Minibinder variants against the sigma factor SigB

The target was RNA polymerase sigma factor SigB from Bacillota, possibly a single domain of it: MSSASNKQLELWRQYTDTKNPAIKEQLIIEYSNIVKYIAGRLSIYFGSNVEYDDLIGYGIFGLIDAIEKFDINKGVKFETYASLRIRGSIIDSIRELDWVPSP

The starting design was a 66-residue minibinder: PSPHEREAAELYRIFVMVMMHLKRQDPGEDEGLTEEGVLRKVQARAARVFANHMGMKMRAEALAAQ

Folding the sequences together gives this model.
Amino acid sequence: MSSASNKQLELWRQYTDTKNPAIKEQLIIEYSNIVKYIAGRLSIYFGSNVEYDDLIGYGIFGLIDAIEKFDINKGVKFETYASLRIRGSIIDSIRELDWVPSP
Amino acid sequence: PSPHEREAAELYRIFVMVMMHLKRQDPGEDEGLTEEGVLRKVQARAARVFANHMGMKMRAEALAAQ
């Protein structure tokens, strides 16, 4: 909530009420930089074994999923919720490829 | 086309749209490529990444149904 603007809140209300695809696209673009941030940090962690643009791709699916499932009434900031889902999506995708060994 | 095929096509379109948005914002290694050149690279990556995502999602749904 502390980072949400009135515009963001209105977009969320409209999307929740209508599930309008054009509003969903606006929300995805509005928050797409979260994907860059999370993918960038994970790229440093995984190193040369995973391409950055692949991490972006896996993160985008996490963002879309987060937008589709987010409940504006739960009192949790979207950015916090989305960061968790984006990171989880990327990590799950890499583990599906059997890439990351446990330390 | 089936409802699943329409949903998949829409998700794929959105995926490509977002990748292109981020590349226009920060091209990185793709600096100097034409819009079509960037799109071609994004689409090639999307084919692999999207297939992996959809396969993972289908396996998770199958396990939840047991």

The site was mostly helical. Target I28, I29, I60, F61 and I64 formed a hydrophobic patch, with G57 and Y58 alongside. Around it lay the target's E25, K36, an acidic cluster of E51, D53 and D54, and a stretch bearing D92, S93, E96 and L97. The binder met this surface with two helices. Every structure and every effect on binding was computed, and none was measured.

Trial 1 made Q25→D in helix 1 and N52→R in helix 2 of the starting design. Binder Q25 had hydrogen-bonded to target K36, while N52 had hydrogen-bonded to target Y58 and touched L97. With both edits in the sequence, predicted affinity was essentially unchanged, and the start remained the running best. D25 formed a salt bridge with K36, and R52 lay against target Y58, E96 and L97 while bonding to the backbone of S93. The cost of stripping water from two new charges may have offset these contacts.

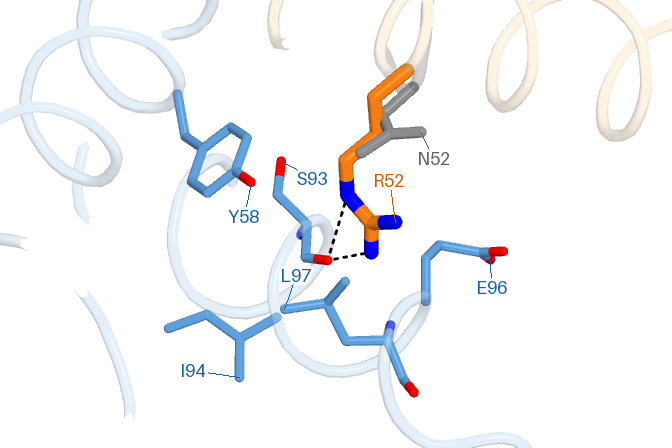
N52→R is shown with the old side chain in gray, the new one in orange, and target Y58, S93, E96 and L97 in blue. In every panel, a dashed line is a polar contact in that particular model; the text counts only contacts that most of the models share.

Trial 2 combined F50→K and N52→F in helix 2. Binder F50 had rested on target F61, and N52 had met target Y58 and L97. There was reason to expect far weaker binding, and the pair was dropped. K50 found no stable partner, F52 settled on F61, and the binder shifted, its Q25 trading target K36 for N33. A charge beside the hydrophobic patch or a bulky ring at 52 could have displaced it, but the two effects were not separated.

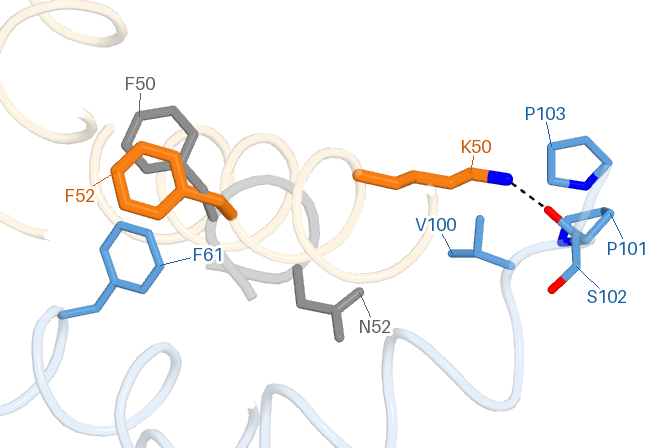
N52→F and F50→K are shown near target F61 and V100 to P103, with the old binder laid onto the new pose.

Trial 3 made V49→H and N52→L, also in helix 2. Binder V49 had sat against target G57, Y58 and F61, and N52 had held its hydrogen bond to Y58. The variant was predicted to bind better and became the running best. H49 lay over G57 and Y58 and hydrogen-bonded to target D54, while L52 fitted against target Y58, S93, E96 and L97. Histidine plausibly suited the border between nonpolar and acidic surface, and leucine added packing without charge, though neither could be credited alone.

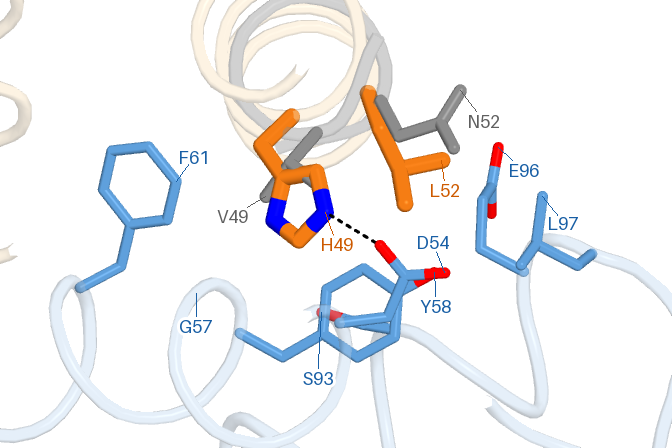
V49→H and N52→L are shown with target D54, G57, Y58, F61, S93, E96 and L97.

Trial 4 made L11→K in helix 1, where leucine had touched target F61 and I64. With lysine in place, computed affinity stayed about level, and the edit was not kept. K11 touched the same pair, and binder I14 reached target I28. The hydrocarbon stem of lysine probably stood in for leucine.

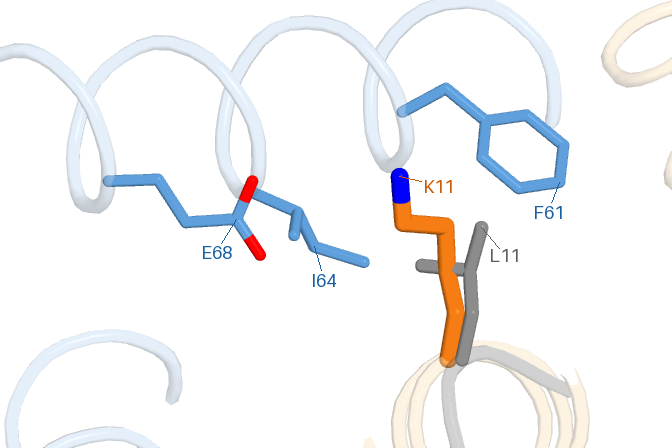
L11→K is shown with target F61, I64 and E68.

Trial 5 paired F15→E with M17→R in helix 1. Binder F15 had covered target G57, I60 and F61, and M17 had leaned on target E25 and I29. Binding was expected to be neither stronger nor weaker, so the running best stood. E15 only grazed the patch, while R17 kept methionine's contacts and added a salt bridge to E25. Nearby contacts rearranged, including a new bridge from binder D26 to target K36. Either the ring at 15 was dispensable or the gains balanced its loss.

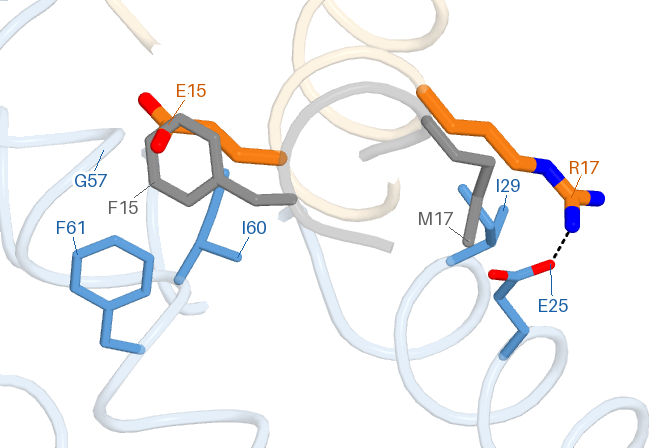
F15→E and M17→R are shown with target E25, I29, G57, I60 and F61.

Trial 6 made R48→H in helix 2, where arginine had formed a salt bridge with target D54. The variant was modelled as binding worse and was set aside. H48 hydrogen-bonded to target Y58 instead, and binder R45 lost its bridge to target D53. A shorter, mostly neutral side chain seemed a poorer match for this acidic edge.

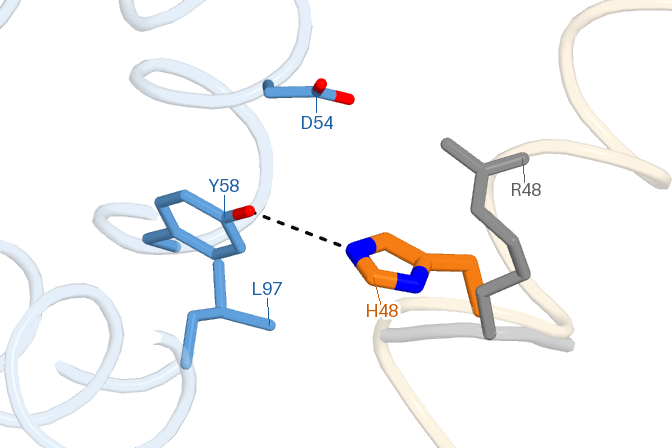
R48→H is shown with target D54, Y58 and L97.

Trial 7 made F15→S alone, replacing the ring that lay on target G57, I60 and F61. Once serine was in the sequence, predicted affinity was higher, and the edit joined the running best. S15 touched only F61. Binder I14, L22 and H49 gained contacts with target I28, I56 and F61 respectively, while binder F50 eased off F61 and R45 lost its bridge to target D53. The large ring may have kept its neighbours from seating closely.

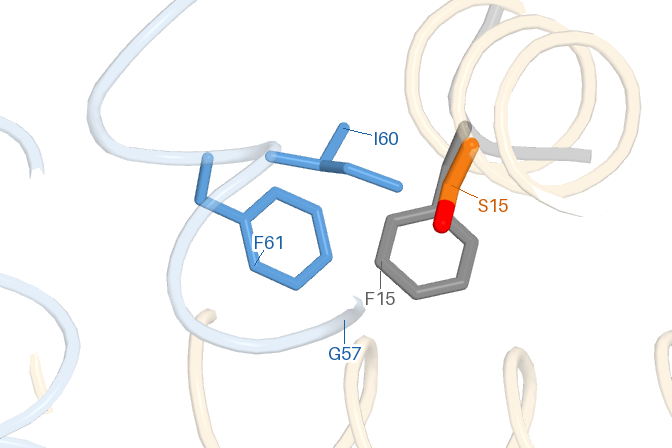
F15→S is shown with target G57, I60 and F61.

Trial 8 made R45→N in helix 2. The arginine had bridged to target E51 and D54 and lain along D53 and D54. There was reason to expect little change in binding, and R45 stayed. N45 scarcely reached the acidic cluster, suggesting that these salt bridges, in competition with water, had been worth little.

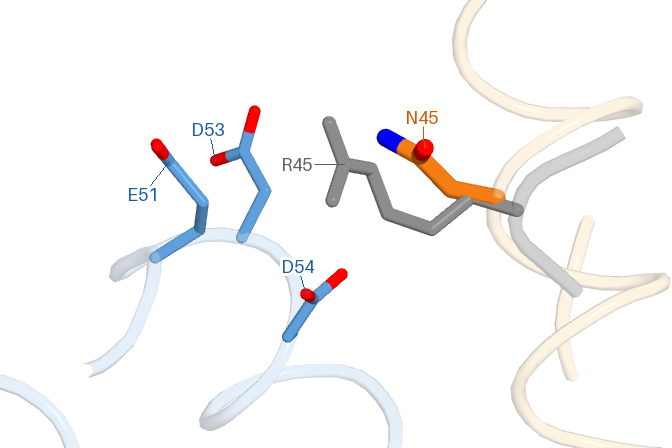
R45→N is shown with target E51, D53 and D54.

Trial 9 made L11→I, at the helix 1 contact with target F61 and I64. The variant was predicted to bind about as well and was not carried forward. I11 held F61 but lost I64, so the exact shape here appeared to matter little.

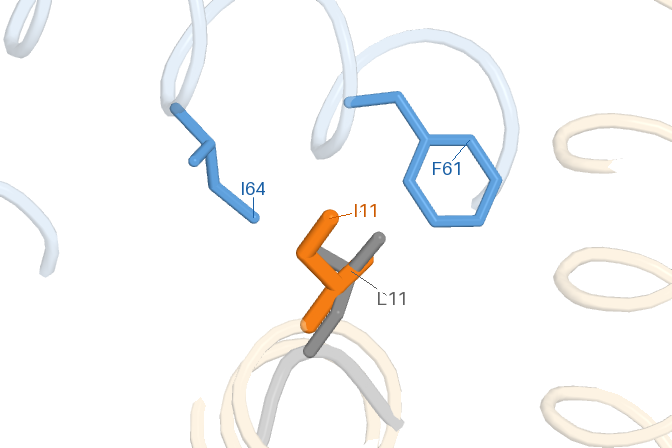
L11→I is shown with target F61 and I64.

Trial 10 made R45→Y, again replacing the arginine that met target E51, D53 and D54. With tyrosine present, computed affinity was far lower, and the edit was dropped. Y45 pressed against D53 and D54 and hydrogen-bonded to their backbone, while binder M56 lost touch with target S93. Since asparagine had been tolerated, crowding by the rigid ring was a likelier cause than lost charge.

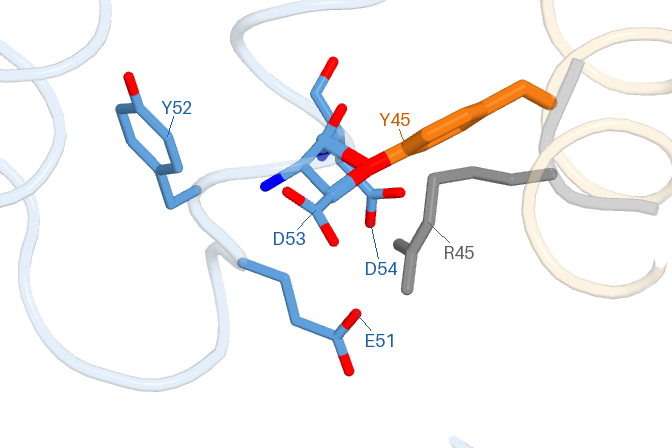
R45→Y is shown with target E51, Y52, D53 and D54.

Trial 11 made L22→I in helix 1, where leucine had nestled among target S32, K36 and I56. The edit was expected neither to strengthen nor to weaken binding, and L22 stayed. I22 retained K36 and I56 but missed S32, apparently a minor contact.

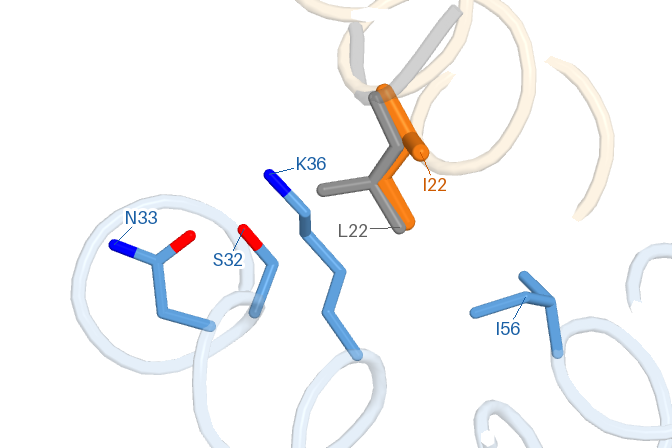
L22→I is shown with target S32, N33, K36 and I56.

Trial 12 made F50→V in helix 2, where the ring by now only brushed target F61. The variant was computed to bind better and became the running best. V50 packed against F61 despite being smaller. A compact hydrophobic group probably fitted the space beside that aromatic ring more easily.

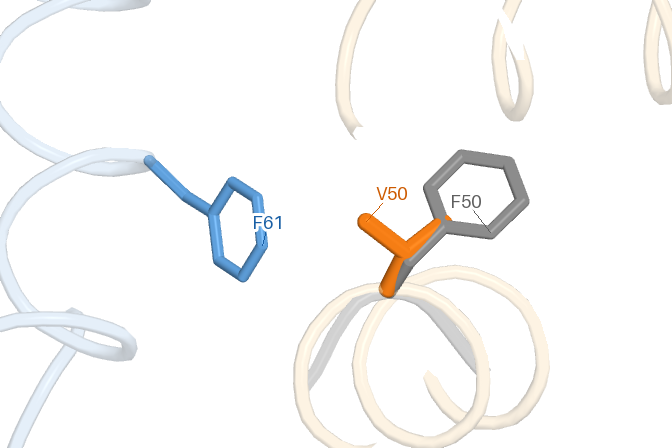
F50→V is shown with target F61.

Trial 13 made E10→D in helix 1, where glutamate had sat near the like charge of target E25. With aspartate in the sequence, predicted affinity barely moved, and E10 stayed. D10 had no lasting target contact, and binder D26 gained packing against target K36. Any repulsion relieved was presumably weak.

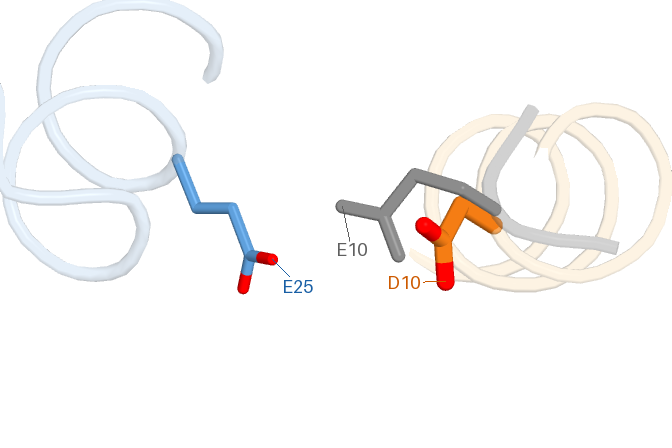
E10→D is shown with target E25.

Trial 14 combined V18→T in helix 1 with R45→K in helix 2. Binder V18 had touched target I60, and R45 had bridged to target E51 and D54. There was reason to expect similar binding, and neither edit was kept. T18, close to valine in shape, touched target I28 and I60, and K45 preserved both bridges. Binder R48 lost its bridge to D54, which suggested that this bridge alone did not explain trial 6.

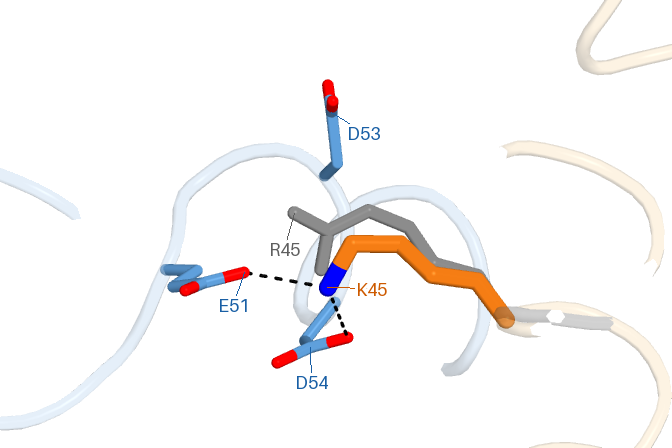
R45→K is shown with target E51, D53 and D54.

Trial 15 made R6→I in helix 1 and H49→Q in helix 2. Binder R6 had had no regular target partner, while H49 had hydrogen-bonded to target D54 and covered G57, Y58 and F61. The variant was predicted to bind about as well, leaving the running best unchanged. I6 stayed off the target, and Q49 covered the same three residues while bonding to the D54 backbone. Binder M19 gained some packing as L11 and L52 lost some. Glutamine seemed able to fill histidine's mixed polar and packing role.

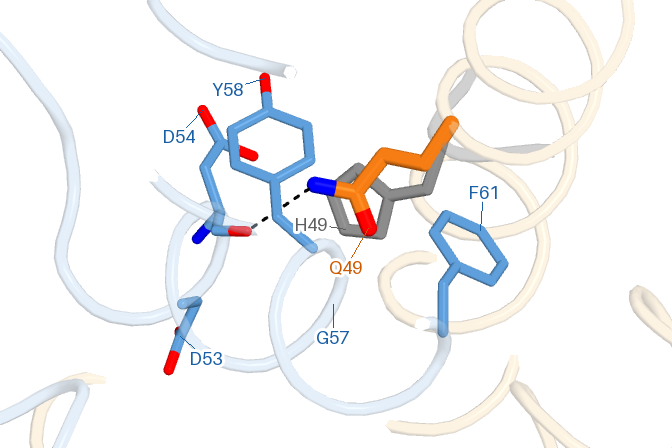
H49→Q is shown with target D54, G57, Y58 and F61.

Trial 16 paired M17→R with L22→F in helix 1. Binder M17 had touched target E25 and I29, and L22 had touched target S32, K36 and I56. With both in place, modelled affinity was about the same, and the pair was left out. Both positions kept their partners and R17 bridged to E25, but binder D26 lost its bridge to K36, possibly an even trade.

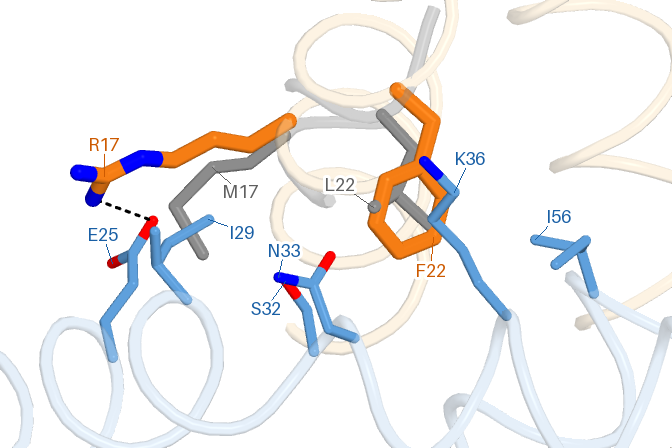
L22→F and M17→R are shown with target E25, I29, S32, K36 and I56.

Trial 17 combined E10→D with L52→E. Binder E10 had been near target E25, and L52 had lain against target Y58, S93, E96 and L97. Binding was expected to be no stronger and no weaker, so the running best held. D10 again lost contact, while E52 hydrogen-bonded to Y58 and touched L97, much as the original asparagine had. This hinted that leucine was not essential to the gain in trial 3.

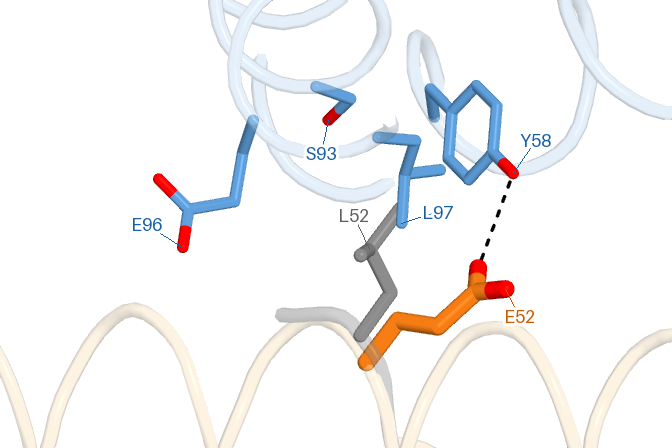
L52→E is shown with target Y58, S93, E96 and L97.

Trial 18 made V18→M at the helix 1 contact with target I60. The variant was computed to bind about equally well and was not adopted. M18 reached target I28, S32 and V35 as well as I60. The contacts did not explain why wider packing brought no gain.

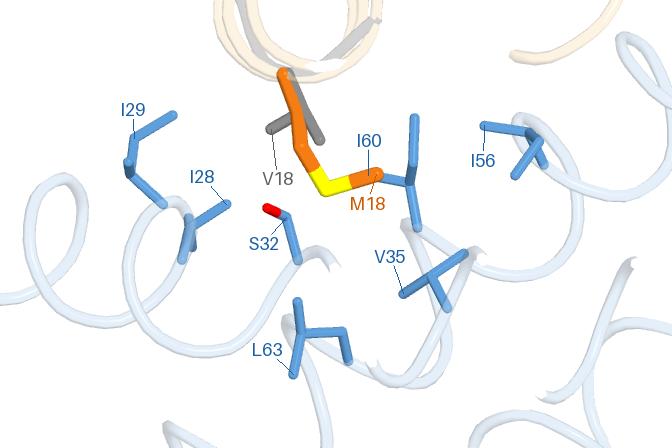
V18→M is shown with target I28, S32, V35 and I60.

Trial 19 made R45→E, reversing the charge that had paired with target E51 and D54. Once glutamate was in the sequence, predicted affinity was roughly unchanged, and R45 stayed. E45 lost the bridges and sat near the like charge of target D53. With asparagine and lysine also tolerated, this position appeared more sensitive to aromatic bulk than to charge.

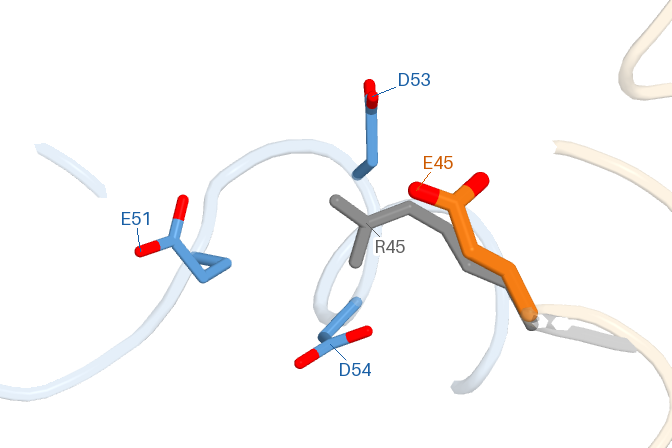
R45→E is shown with target E51, D53 and D54.

The overall best carried F15→S, V49→H, F50→V and N52→L. It had a confidently modelled interface and was predicted to bind far better than the start. Its sequence was: PSPHEREAAELYRISVMVMMHLKRQDPGEDEGLTEEGVLRKVQARAARHVALHMGMKMRAEALAAQ

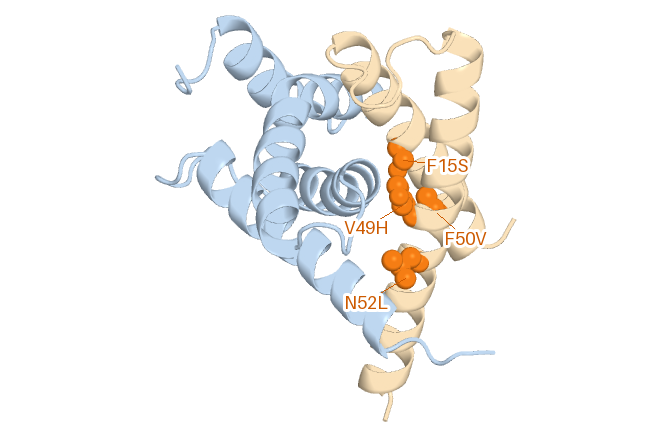
The final complex is shown with the target in pale blue, the binder in pale orange, and side chains that differ from the start as orange spheres.

The predictions favored close, uncrowded packing over the target's hydrophobic patch. Binder L11, I14, M17, V18, H21 and L22 supplied it from helix 1, where positions 11, 17, 18 and 22 accepted other side chains that kept most of the packing. Near target F61, which binder H53 also touched, they favored a small residue at binder position 15 and a compact hydrophobic one at 50. Position 49 suited a polar side chain able to pack and hydrogen-bond to target D54, and 52 suited leucine or a hydrogen-bonding partner for target Y58.

At the rim, arginine was favored over histidine at binder position 48. Binder R13, K23, D26 and R59 formed salt bridges and M56 packed near target E96, though none was tested by an edit. Adding salt bridges or relieving like charges brought no evident gain. The predictions argued against phenylalanine at binder positions 15 and 50, tyrosine at 45, and lysine at 50 combined with phenylalanine at 52.